A nanobody against a Bacillota nuclease domain

The starting design is a nanobody that lays CDR2 and CDR3 across a mostly helical face of its target, a Phage-Barnase-EndoU-ColicinE5/D-RelE like nuclease 4 domain-containing protein from Bacillota. Every complex here is a model, and every binding outcome is a prediction drawn from those models.

Target: MVEQSFKERVRLKLMNCAVLYYELLVQKDYLIFSREFKYQKYYIVSAFEDNFLHLTGVHTNLQAKNFFEKCYQKTLEDGDFEINDKSQKGSVRRKMSVLENAIQIFSSEAIVVEENFNKNRISCSFASSDKVCTIGFTKTKLAKPQTILKGYQLHDEVKVDLILSRNKGETDFQTVVYNTLDMTLEECMELIKTK

Starting nanobody: DVQLVESGGGLVQPGGSLRLSCAASGRNFSRRLMGWFRQAPGKAREFVVAIRFNVALIDAVSLEGRFTISRDNAKNTVYLQINSLRPEDTAVYYCASTRPGGGGWSSELERYDYWGQGTLVTVSS

Numbering runs sequentially along each chain, without an antibody scheme. In CDR2, F53 and V55 cover the target's V19, L20 and L24. In CDR3, W105 lies against the target's F6, R9, V10, K13 and M96. Salt bridges to the target's R9, E100 and E109 surround these patches. This is our first working design, and each variant is built on, and compared with, the working design of the moment.

We begin with L to T at position 57 and I to L at 58. L57 rests on the target's N16, while I58 hydrogen-bonds to N16 through its backbone and touches the target's K74. The pair is computed to be strongly unfavorable. No reliable pose emerges, perhaps because altered branching disturbs the loop over N16.

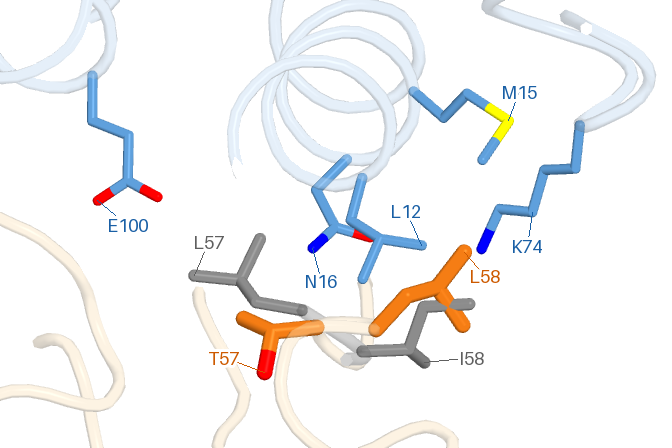
L57T and I58L near the target's N16 and K74, with old side chains gray, new ones orange and target residues blue. Throughout, dashed lines are the polar contacts of just the one model drawn; the discussion ignores those that don't recur across predictions.

Next come D to E at position 59 and S to N at 107. D59 hydrogen-bonds to the target's Q4 and contacts L12; S107 grazes its R9. The computed effect is very unfavorable, with no dependable placement. Glutamate keeps the charge but may overreach Q4.

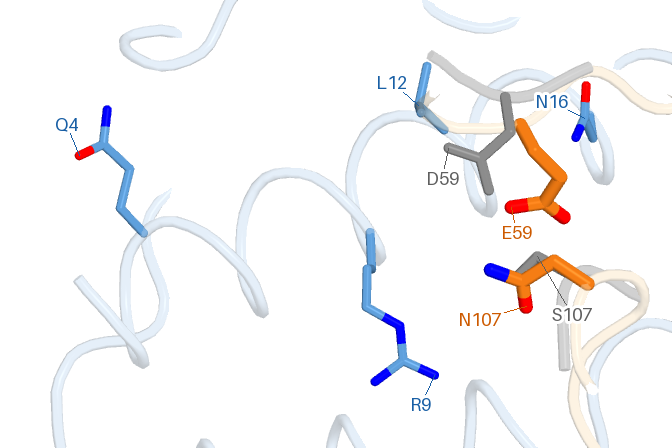
D59E and S107N beside the target's Q4, R9 and L12.

Now take G to E at position 102 and E to V at 108. The glycine backbone bonds to the target's N101, and E108 pairs with its R9. This is computed to be highly unfavorable, and the docking becomes uncertain. Replacing glycine may restrict the turns this loop can make.

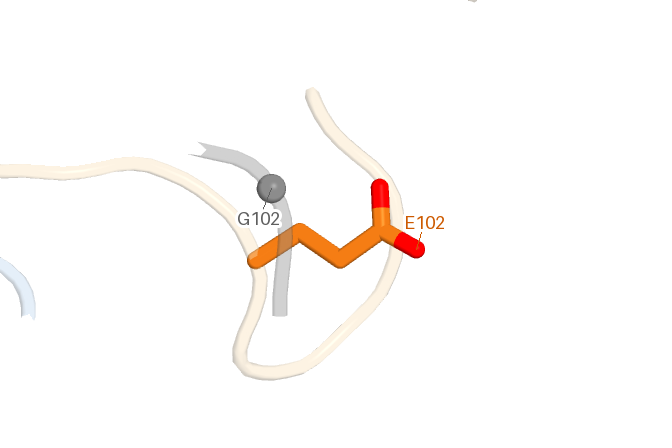
G102E laid onto the earlier pose, with no target residue close enough to draw.

Another variant combines G to L at position 104 with W to K at 105. G104 makes backbone hydrogen bonds to the target's K13 and S97, and W105 covers the neighboring patch. The result is computed to be sharply unfavorable, without a credible pose. Leucine may crowd the backbone, and lysine brings positive charge toward the target's R9 and K13.

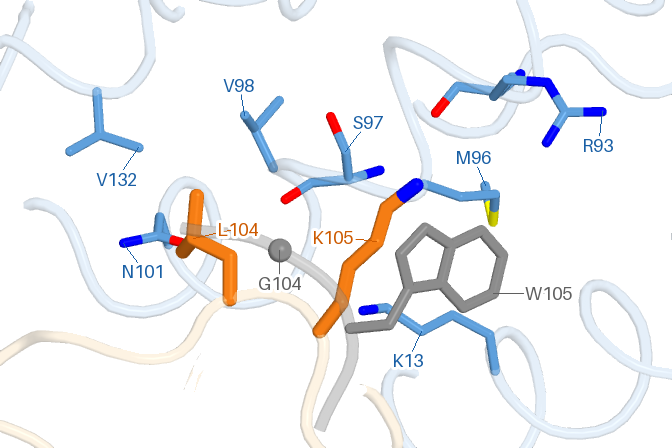
G104L and W105K laid onto the earlier pose, near the target's K13, M96 and S97.

Consider G to N at position 101, which brushes the target's V132, with E to Q at 108, the partner of its R9. The outcome is computed to be about neutral, so the working design stays. Asparagine makes only glancing contacts and glutamine no steady ones, suggesting that the R9 salt bridge is dispensable.

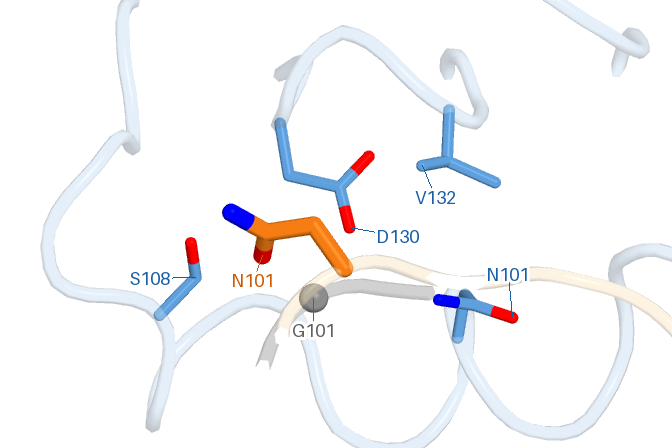
G101N near the target's N101, D130 and V132.

We turn to R to N at position 52 and I to V at 58. R52 forms a salt bridge with the target's E100 and bonds to Q104; I58 contacts its N16 and K74. Together they are computed to be strongly favorable, and both enter the working design. Asparagine retains a hydrogen bond to Q104, and valine preserves isoleucine's contacts. Smaller side chains may seat CDR2 more easily, though neither mutation is tested alone.

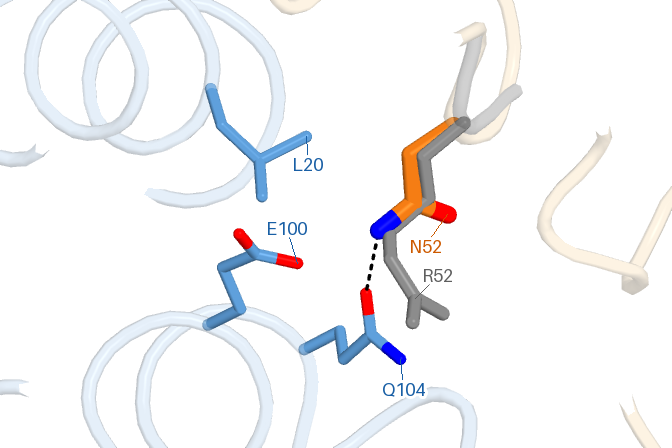
R52N with the target's L20, E100 and Q104.

Then we have L to A at position 57, which lies on the target's N16, and G to R at 102, whose backbone bonds to its N101. This is computed to be markedly unfavorable. The backbone bond survives, but alanine scarcely reaches N16, and CDR2 loses contact with the target's E23, K74 and S107. Leucine's bulk may brace that loop.

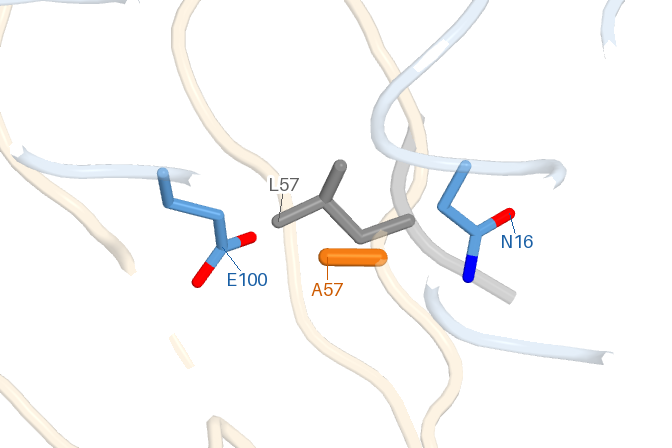
L57A near the target's N16 and E100.

The next mutations are W to D at position 105 and S to Y at 106. The tryptophan lies on the target's R9, V10, K13 and M96, while the serine skims its E100. The pair is computed to be favorable and is carried forward. Aspartate forms a salt bridge with K13; tyrosine contacts the target's N16 and E100 and hydrogen-bonds to N16. These gains plausibly outweigh the lost tryptophan packing.

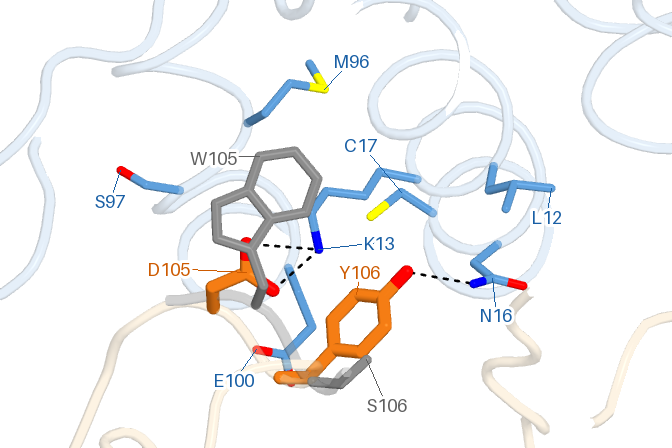
W105D and S106Y among the target's K13, N16, M96 and E100.

On that background come G to L at position 104, now backbone-bonded to the target's N101, and R to K at 111, which pairs with its E100. The computed outcome is heavily unfavorable. Leucine settles against the target's K13 and M96, the pose shifts, and D105 and the binder's S107 lose K13. Lysine finds no steady partner. There may be too little room for a side chain at 104.

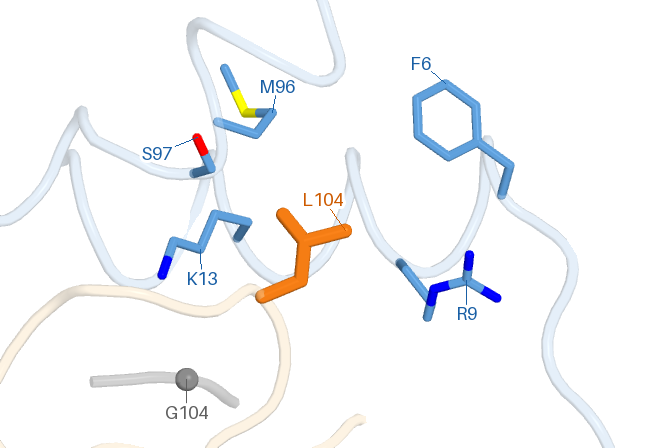
G104L near the target's K13, M96 and S97, with the old binder laid onto the new pose.

Back in CDR2, we try N to F at position 52 and V to N at 55. N52 hydrogen-bonds to the target's E100 and Q104, and V55 sits on its V19, L20 and E23. These are computed to be very unfavorable, leaving no trustworthy pose. A likely reason is that each puts the opposite polarity into its site.

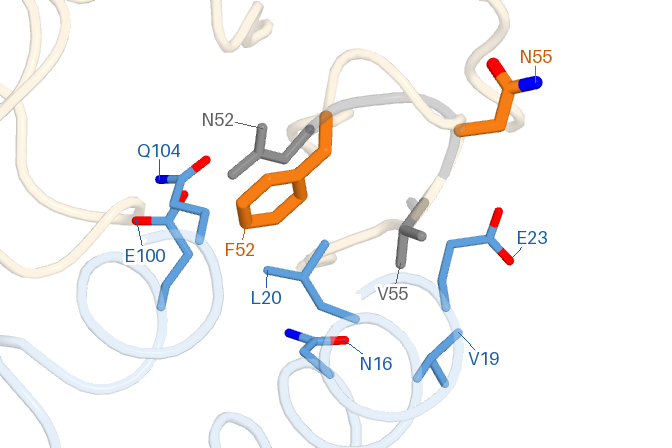
N52F and V55N laid onto the earlier pose, near the target's V19, L20, E100 and Q104.

Now V goes to I at position 55, on that same patch, and S to D at 107, which hydrogen-bonds to the target's K13. The variant is computed to be unfavorable. Isoleucine keeps valine's partners and aspartate gains salt bridges to the target's R9 and K13, so the contacts do not explain the decline.

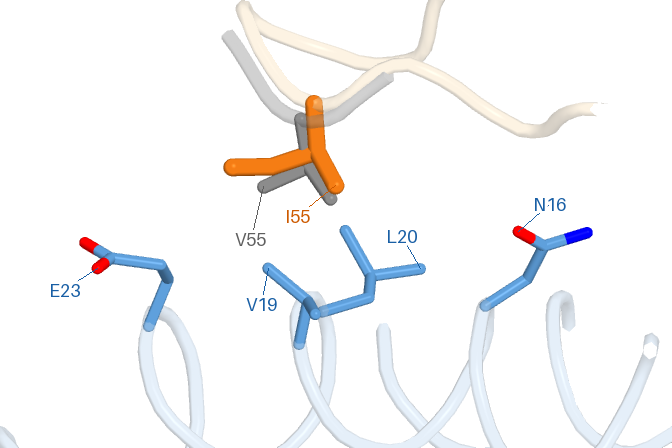
V55I against the target's V19, L20 and E23.

Take R to T at position 31, now only brushing the target's S107 and V177, with G to E at 104, backbone-bonded to its N101. This is computed to be severely unfavorable, and no convincing complex forms. Crowding at 104 is again a plausible cause.

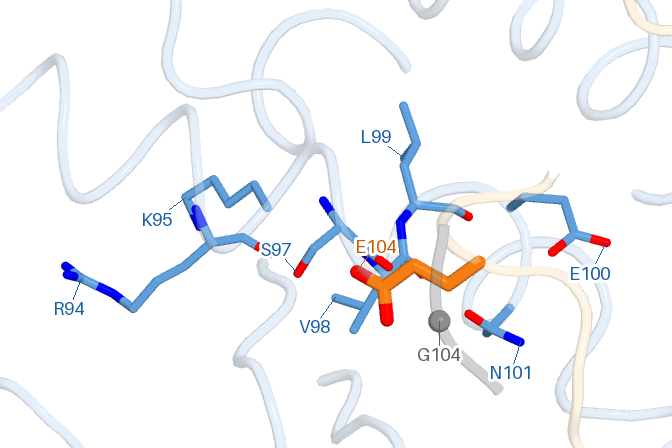
G104E laid onto the earlier pose, near the target's S97, E100 and N101.

S to D at position 107 returns, with R to N at 111. The old residues engage the target's K13 and E100, respectively. The combination is computed to be strongly unfavorable, with no settled pose. Since the aspartate allows docking in its other pairing, losing arginine's reach and charge may add to the damage.

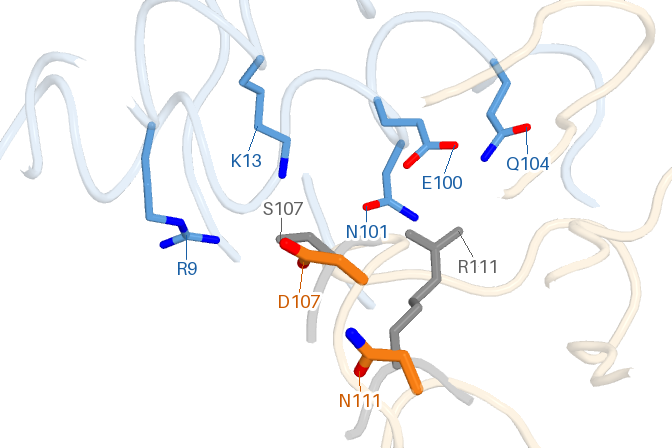
S107D and R111N near the target's R9, K13 and E100.

Next are V to T at position 58, backbone-bonded to the target's N16, and S to Y at 107, bonded to its K13. The computed effect is essentially neutral, and neither is kept. Threonine preserves the backbone bond, perhaps because its shape resembles valine's. Tyrosine gives up K13 and just grazes the target's R9.

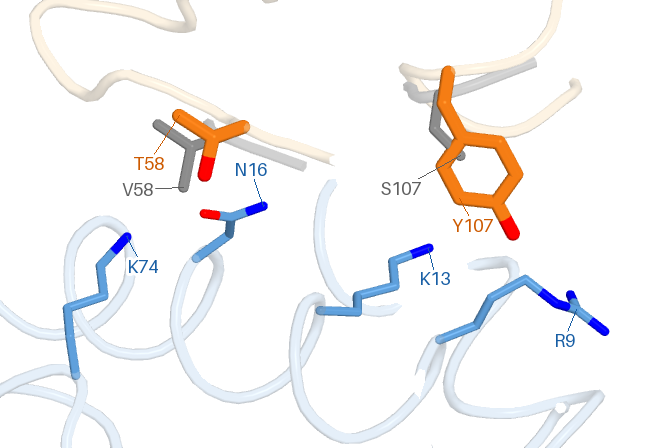
V58T and S107Y with the target's R9, K13, N16 and K74.

We move to T to G at position 98, which has no steady target contact, and D to W at 105, the salt-bridge partner of the target's K13. This is computed to be favorable, and both join the working design. Tryptophan again covers the target's R9, V10, K13 and M96, now with Y106 alongside. The backbones of G101 and G103 bond to the target's N101, while R111 releases E100. Restored packing may help, as may a loop freed by glycine.

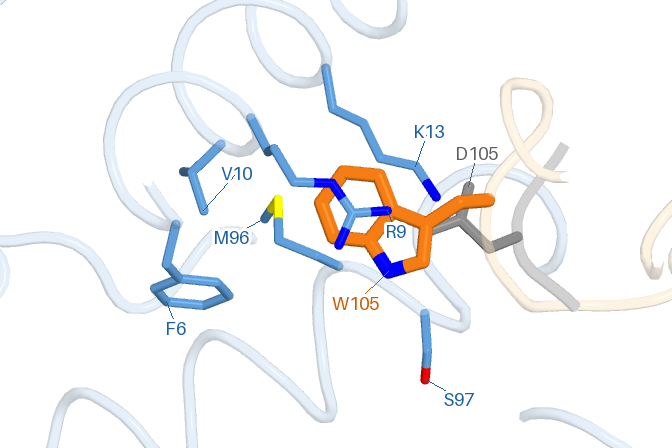
D105W against the target's R9, V10, K13 and M96.

Then come P to A at position 100, which skims the target's Q104, and W to F at 105, on the patch just described. The pair is computed to be decidedly unfavorable. Alanine still skims Q104, and phenylalanine keeps tryptophan's partners and adds the target's F6, although the binder's L63 leaves the target's L12. The contacts explain little; lost proline rigidity or the smaller ring could be responsible.

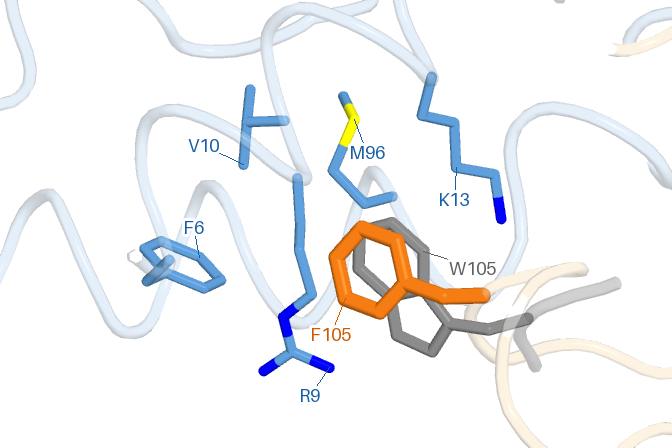
W105F beside the target's F6, R9, V10, K13 and M96.

The best design overall therefore carries N52, V58, G98 and Y106, with W105 restored. Its modeled interface is confident, and relative to the start it is computed to be strongly favorable.

Final nanobody: DVQLVESGGGLVQPGGSLRLSCAASGRNFSRRLMGWFRQAPGKAREFVVAINFNVALVDAVSLEGRFTISRDNAKNTVYLQINSLRPEDTAVYYCASGRPGGGGWYSELERYDYWGQGTLVTVSS

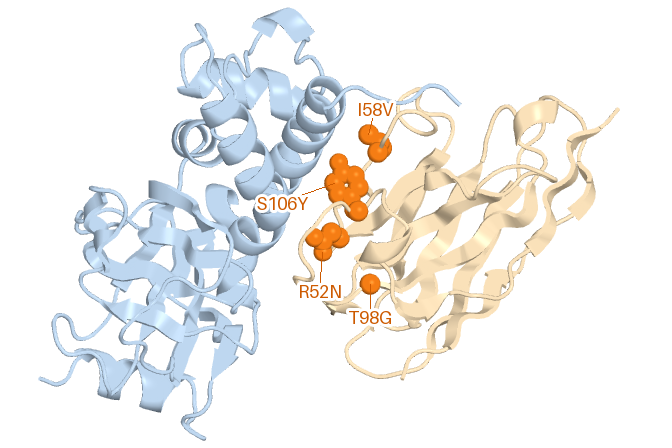
The final complex, with the target pale blue, the binder pale orange and side chains that differ from the start as orange spheres.

So what does this target want? In CDR2, the predictions favor a compact polar residue at 52 for the target's E100 and Q104, and hydrophobic F53 and V55 over its V19, L20 and L24. They favor leucine at 57 and a small branched residue at 58 beside the target's N16, with D59 reaching its Q4.

In CDR3, they favor a glycine-rich stretch whose backbone meets the target's K13, S97 and N101, followed by tryptophan at 105 over its V10 and M96 and tyrosine at 106 against its N16. Aspartate at 105 is workable alongside that tyrosine.

The predictions argue against side chains at 102 and 104, shortening L57, swapping polarity at 52 and 55, and replacing P100 or R111, although each is seen only in paired mutations. Above all, they favor fit over added charge pairs: salt bridges can vanish as a design improves, and appear as it worsens.